# Mutating a minibinder against a DUF5110 domain

The target is a DUF5110 domain-containing protein from Rhabditida.

Target sequence: MREDPITLYIATNAKGDFANGTIYLDDGETYSYKKGEYAYWGIIFKKEHDYLHTIINKNLDKKGTLDSDIQIDKIIIRGAKFYPRTAHIYLDDFNPEPLDFEHDRETHVMEIKSPNAYITRDFRIDLHS

Starting binder sequence: QEPPYLGLILAFRPDGDPLVDFNFYDDLNLRLYRERAGDDPETLLEFNDASYEENKKEIREIFSEPATEEKYERFMERFDEQYERFRERLSQ

All structures and binding effects described here are computed predictions, not measurements.

## Arg13 to Tyr, Leu32 to Asp

In the binder, Arg13 forms a salt bridge with target Glu3, and Leu32 rests on target Phe18 and Asn20. This mutant is predicted to bind far less strongly than the starting design, our baseline. No reliable pose emerges, though charge beside the target's aromatic ring may be costly.

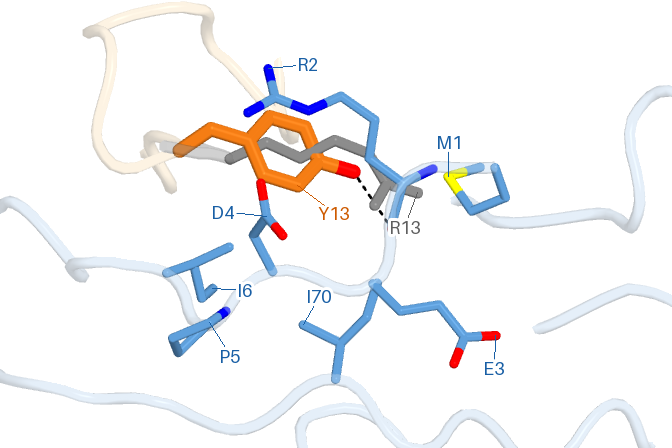
Arg13 to Tyr near target Glu3, Asp4 and Pro5, with the old side chain gray, the new one orange and target residues blue. Throughout, dashed lines are the polar contacts of just the one model drawn; the text counts only contacts that most of the models share.

## Ala11 to Tyr, Leu32 to Asn

Strand residue Ala11 touches target Ile23, while Leu32 lies in the binder's first helix. When both mutations are introduced, predicted binding holds steady. Tyr11 reaches a hydrophobic patch including target Ile6, Leu8 and Ile43, and Asn32 retains target Phe18. Arg13's salt bridge disappears, so it seems dispensable.

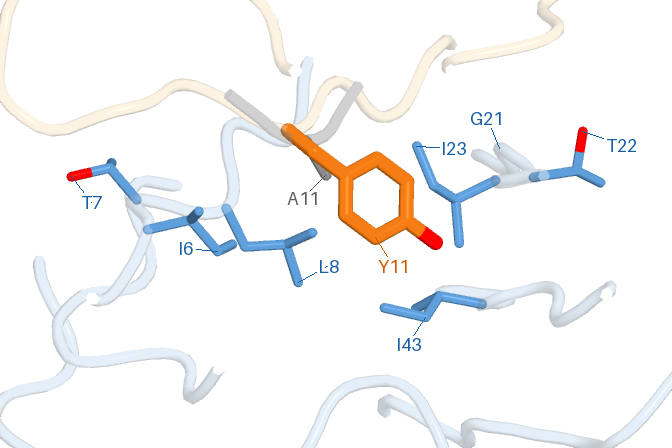
Ala11 to Tyr among target Ile6, Leu8, Ile23 and Ile43.

## Tyr5 to Val, Leu8 to Arg, Phe12 to Ala, Phe24 to Met

Tyr5 hydrogen-bonds to the target's Thr12–Ala14 loop, Leu8 and Phe12 pair with its strand backbone, and Phe24 contacts target Tyr33 and Tyr40. The computed verdict is strongly destabilizing for binding. The complex cannot be modelled confidently; removing three aromatic rings may sacrifice too much packing.

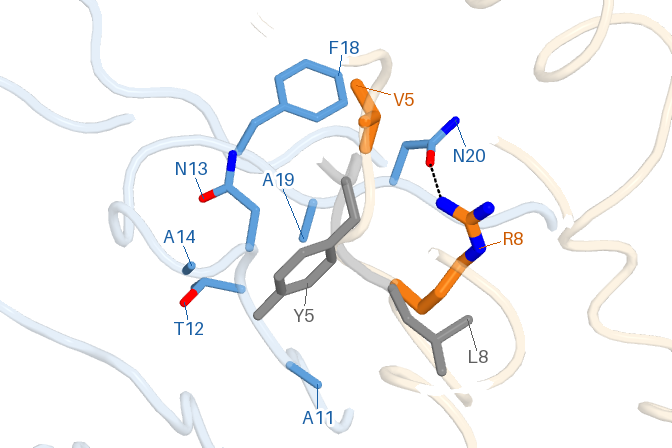
Leu8 to Arg and Tyr5 to Val near target Ala11, Asn13 and Ala14.

## Phe24 to Ile, Leu32 to Ala

Both helix residues meet target aromatics: Phe24 at Tyr33 and Tyr40, Leu32 at Phe18. In terms of predicted binding, this is neither a gain nor a loss. Ile24 keeps target Tyr40 and Ala32 keeps target Phe18, suggesting smaller side chains suffice. Binder Arg36 loses its salt bridge to target Asp17 without evident penalty.

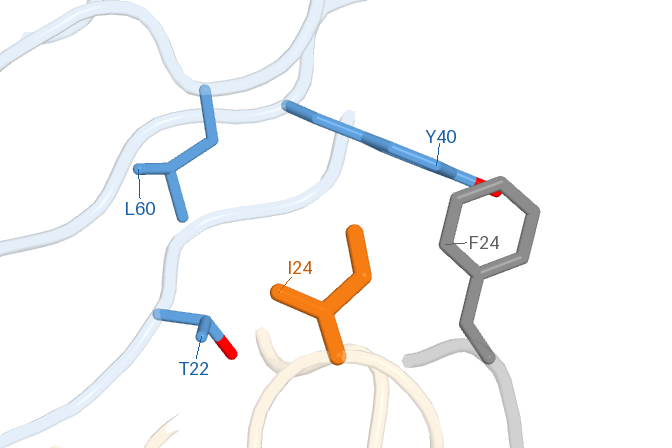
Phe24 to Ile near target Tyr40, with the old binder laid onto the new pose.

## Leu10 to Ser, Glu61 to Asp

Leu10 pairs through its backbone with target Tyr9, and Glu61, in the second helix, leans on target Arg78. These mutations make predicted binding weaker. The pairing survives and Asp61 gains a salt bridge to target Arg78, but binder Ala11 leaves target Ile23. Serine may support the strand less well.

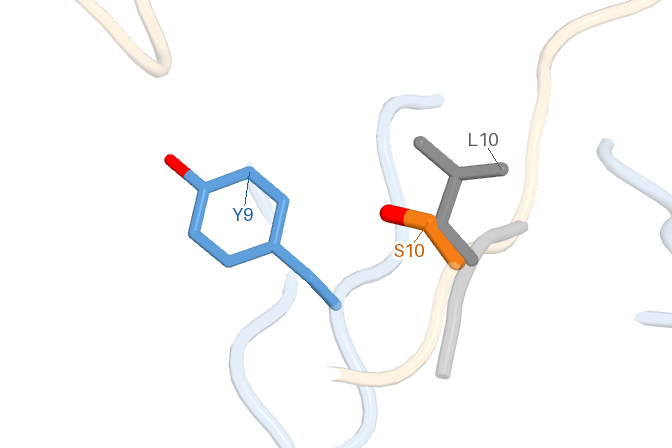
Leu10 to Ser beside target Tyr9.

## Ala11 to Glu, Val20 to Leu, Asn29 to Glu, Leu32 to Gln

Ala11 contacts target Ile23, loop residue Val20 grazes target Thr22 and Tyr24, and Asn29 and Leu32 meet target Asn20. The mutant is expected to bind far less strongly than the baseline. Its placement is uncertain, but Glu11 would plausibly push a charge into hydrophobic surroundings.

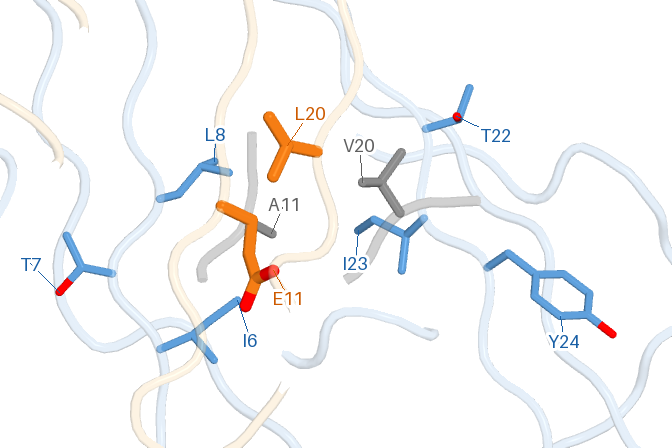
Ala11 to Glu and Val20 to Leu near target Ile6, Ile23 and Tyr24.

## Tyr5 to Asn, Leu10 to Gln

Tyr5 lies against target Asn13 and Ala14, while Leu10 pairs with target Tyr9. With these mutations, modelled binding declines. Asn5 holds only target Asn13, and binder Ala11 again leaves target Ile23. Both polar replacements of Leu10 share that loss, hinting that leucine helps position the strand.

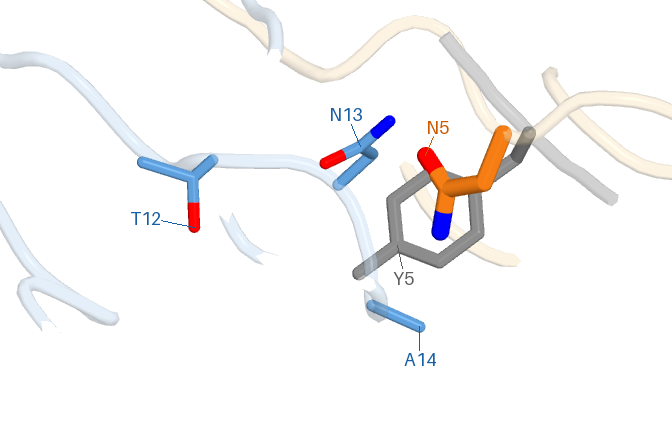
Tyr5 to Asn beside target Thr12, Asn13 and Ala14.

## Leu6 to Phe, Pro66 to Val

Loop residue Leu6 sits on target Phe18; Pro66, in the second helix, has no lasting target contact. The prediction classes this pair as stabilizing for binding, and it becomes the baseline. Phe6 meets target Phe18, Val66 reaches target Tyr9, and binder Gly7 gains backbone pairing with target Phe18. Aromatic packing and removal of a helical proline could both contribute.

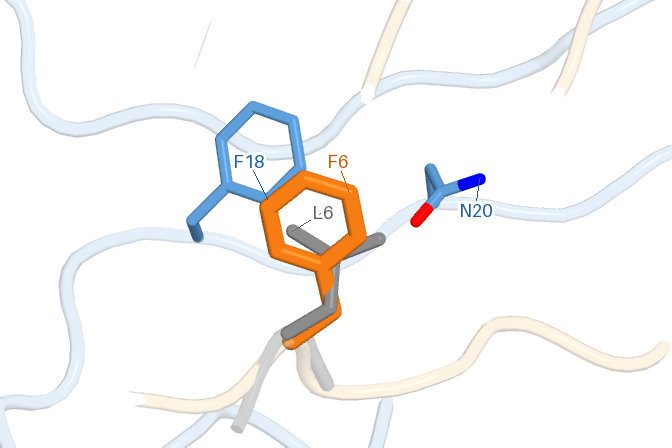
Leu6 to Phe beside target Phe18 and Asn20.

## Pro3 to Leu, Pro4 to Asp

Neither N-terminal proline now touches the target consistently. For predicted binding, the change is no step forward or back. Asp4 bonds with target Asn13 and Lys15, but repulsion from nearby target Asp17 may cancel the benefit.

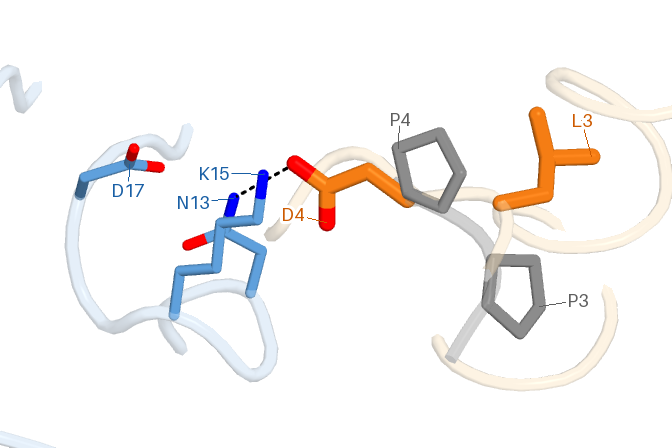
Pro4 to Asp and Pro3 to Leu near target Asn13, Lys15 and Asp17.

## Phe12 to Trp, Arg36 to Pro

Phe12 pairs with target Thr7 and covers target Tyr9; Arg36 contacts target Asp17 and Phe18. These mutations make computed binding much weaker. Trp12 loses the backbone bond, Pro36 makes no stable contact, and binder Phe6 leaves target Phe18. The larger ring may disturb the strand, or proline the helix.

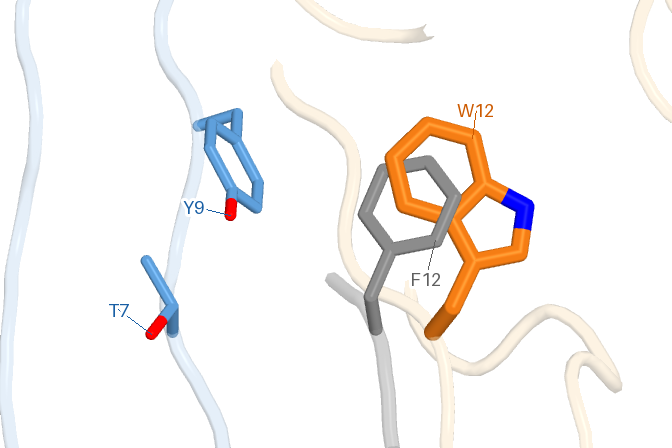
Phe12 to Trp beside target Thr7 and Tyr9.

## Phe6 to Lys, Ile62 to Glu

Phe6 lies on target Phe18, and second-helix Ile62 on target Tyr9 and Arg78. This mutant appears, in the model, to bind far less strongly than the baseline. Lys6 hydrogen-bonds to target Asn20 and Glu62 forms a salt bridge with target Arg78, but these apparently cannot replace nonpolar packing.

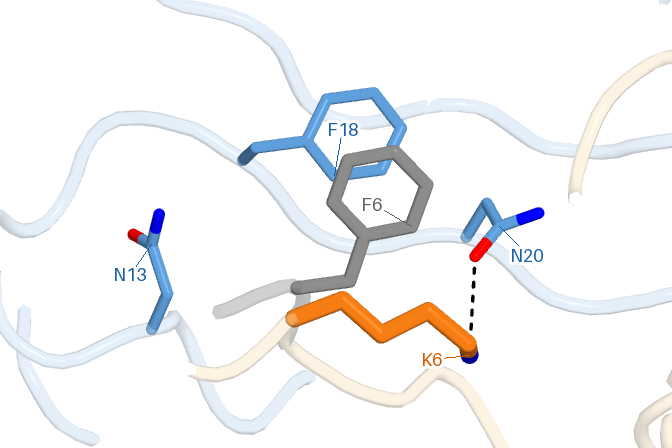
Phe6 to Lys near target Asn13, Phe18 and Asn20.

## Leu19 to Tyr, Tyr25 to Arg

Loop residue Leu19 contacts target Ile23 and the backbone of target Tyr24; helical Tyr25 brushes target Tyr40. Once both are mutated, predicted binding drops. Tyr19 trades its contacts for target Leu25, and Arg25 finds no lasting partner. The ring may fit poorly where leucine sat.

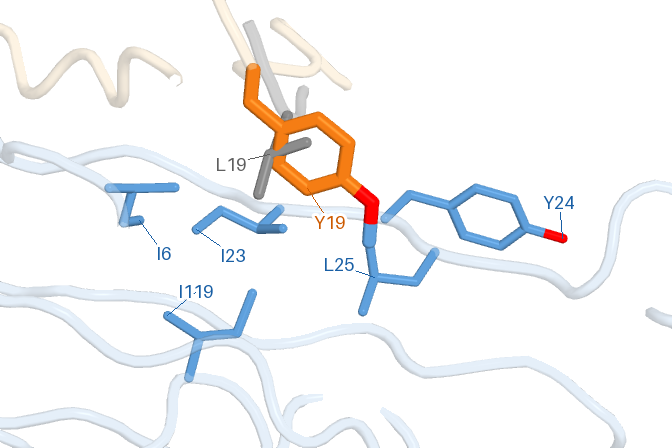
Leu19 to Tyr near target Ile23, Tyr24 and Leu25.

## Leu28 to Phe, Asn29 to Ala

In the first helix, Leu28 touches target Leu60, while Asn29 only skims target Asn20. The computed effect is stabilizing for binding, and both mutations join the baseline. Phe28 extends to target Gly42 and Ile44, probably covering more nonpolar surface. Ala29 adds no contact but may favor the helix.

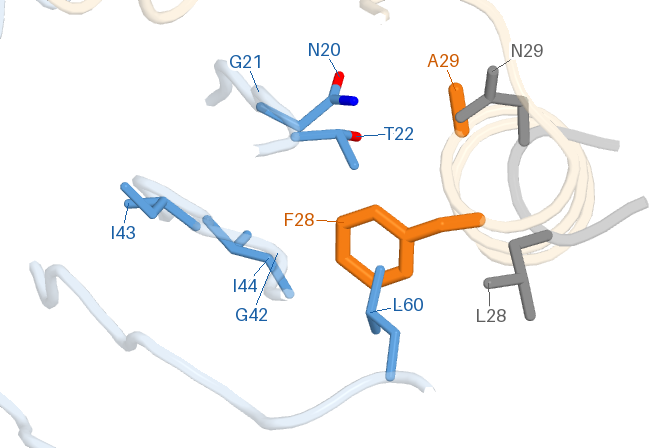
Leu28 to Phe and Asn29 to Ala near target Asn20, Gly42, Ile44 and Leu60.

## Ala11 to Asp, Arg36 to Met

Ala11 now lightly touches target Ile6, Thr7 and Leu8, and Arg36 forms its salt bridge with target Asp17. In predicted binding, this is a large step backward. Asp11 presses against target Ile6 and Ile23, while Met36 retains only target Phe18. Since Tyr11 was tolerated and the salt bridge was lost harmlessly before, buried charge is the likelier cause.

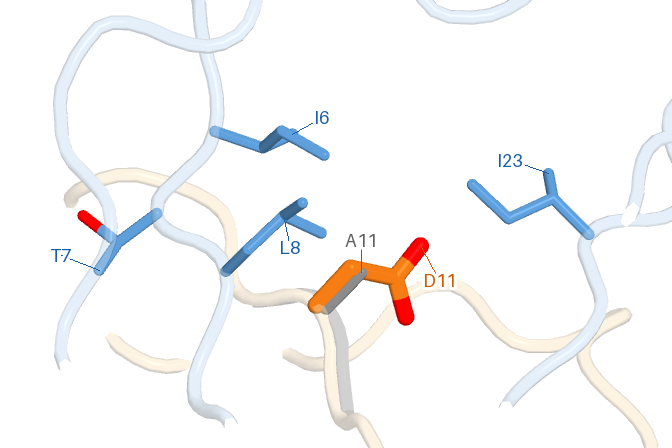
Ala11 to Asp among target Ile6, Leu8 and Ile23.

## Pro4 to Asp, Asp21 to Ser, Phe28 to Leu, Glu88 to Ala

Pro4 now touches target Ala14, loop residue Asp21 meets target Tyr24, and Phe28 covers target Gly42, Ile44 and Leu60. Third-helix Glu88 has no regular target contact. The mutations leave predicted binding about the same. Leu28 loses target Gly42 and Ile44, but new hydrogen bonds from Asp4 and Ser21 may compensate.

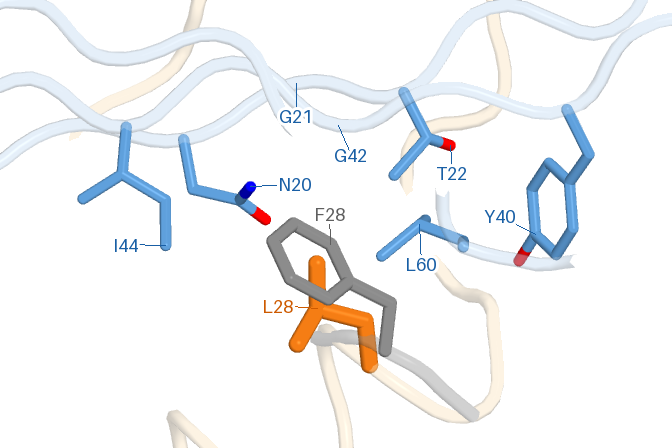
Phe28 to Leu near target Thr22, Ile44 and Leu60.

## Gly7 to Tyr, Ile9 to Trp

Gly7 pairs with the backbone of target Phe18 and Asn20. Ile9 also pairs with target Asn20 and nestles among target Leu8, Ile10, Ile43 and Ile44. The mutant is predicted to bind much less strongly than the baseline. Both rings find contacts, but the original backbone pairing disappears, suggesting that bulk displaces the strand.

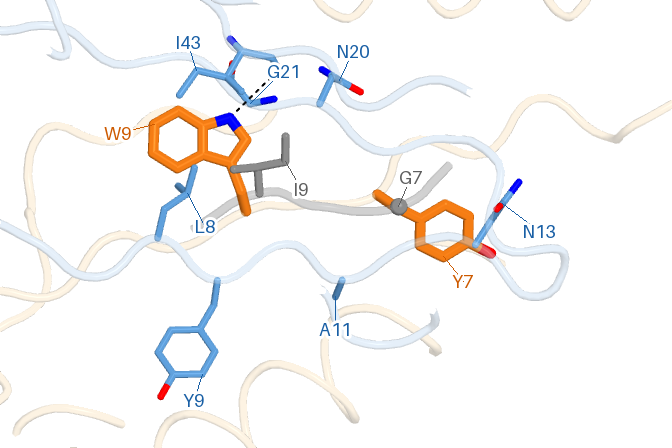
Ile9 to Trp and Gly7 to Tyr near target Leu8, Asn13, Asn20 and Ile43.

## Asp21 to Ser, Asn23 to Ala, Phe28 to Glu, Lys71 to Glu

Asp21 touches target Tyr24, Asn23 grazes target Thr22, Phe28 covers the patch around target Leu60, and Lys71 has no steady partner. With these mutations, expected binding declines. Ala23 reaches target Thr22 and Tyr40, while Glu28 swaps its packing for a salt bridge with target Lys58, probably a poor exchange.

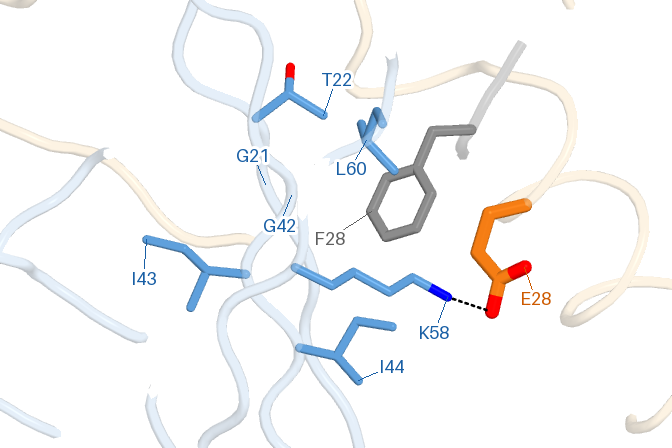
Phe28 to Glu near target Ile44, Lys58 and Leu60.

## Pro4 to Asp, Leu8 to Ile, Phe24 to Leu, Glu88 to Ala

Pro4 touches target Ala14, Leu8 pairs with target Ala11, Phe24 now merely brushes target Asn20, and Glu88 makes no consistent contact. The predicted verdict is stabilizing for binding, so all four are kept. Asp4 forms a salt bridge with target Lys15, Leu24 settles on target Tyr40, and binder Tyr25 engages target Asn20 and Thr22. Ile8 keeps its pairing and, being β-branched, may favor the strand. No single mutation can be credited.

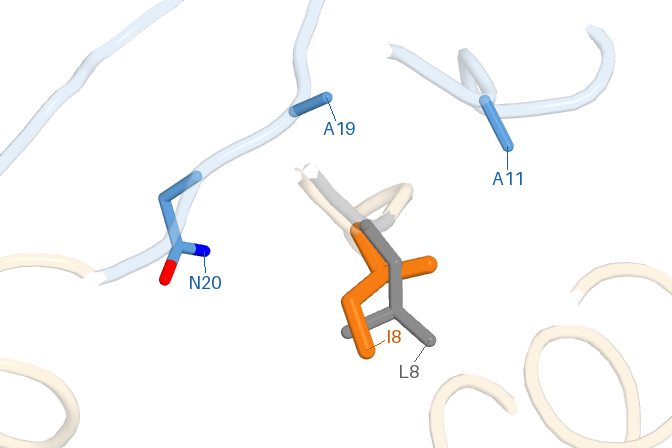
Leu8 to Ile near target Ala11, Ala19 and Asn20.

## The final design

This last baseline is the best overall, with a confidently modelled interface and far stronger predicted binding than the start. It carries Asp4, Phe6, Ile8, Leu24, Phe28, Ala29, Val66 and Ala88.

Final binder sequence: QEPDYFGIILAFRPDGDPLVDFNLYDDFALRLYRERAGDDPETLLEFNDASYEENKKEIREIFSEVATEEKYERFMERFDEQYERFRARLSQ

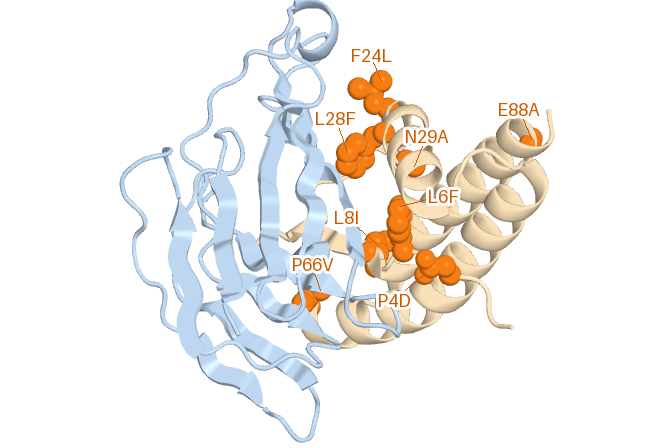
The final complex, with the target pale blue, the binder pale orange and side chains that differ from the start as orange spheres.

## What this target wants

The predictions favor a binder strand, residues 7–12, paired with target Thr7–Ala11 and Phe18–Asn20. They favor glycine at binder position 7, isoleucine at 9, nonpolar residues at 8 and 10, an uncharged residue at 11 and phenylalanine at 12.

Around that strand, the preferred binder residues are Tyr5 on the target's Asn13–Ala14 loop, Phe6 on target Phe18, Leu19 on target Ile23, and phenylalanine or leucine at 28 against target Leu60. Binder Leu24 and Tyr25 meet target Tyr40, while binder Ile62 and Val66 cover target Tyr9. Salt bridges to target Lys15, Asp17 and Arg78 look like supporting contacts.

The models disfavor charge at binder positions 6, 11 and 28, added bulk at 7, 9 and 12, and proline in the contacting helices. Because mutations always came in groups, these position-by-position preferences remain inferences.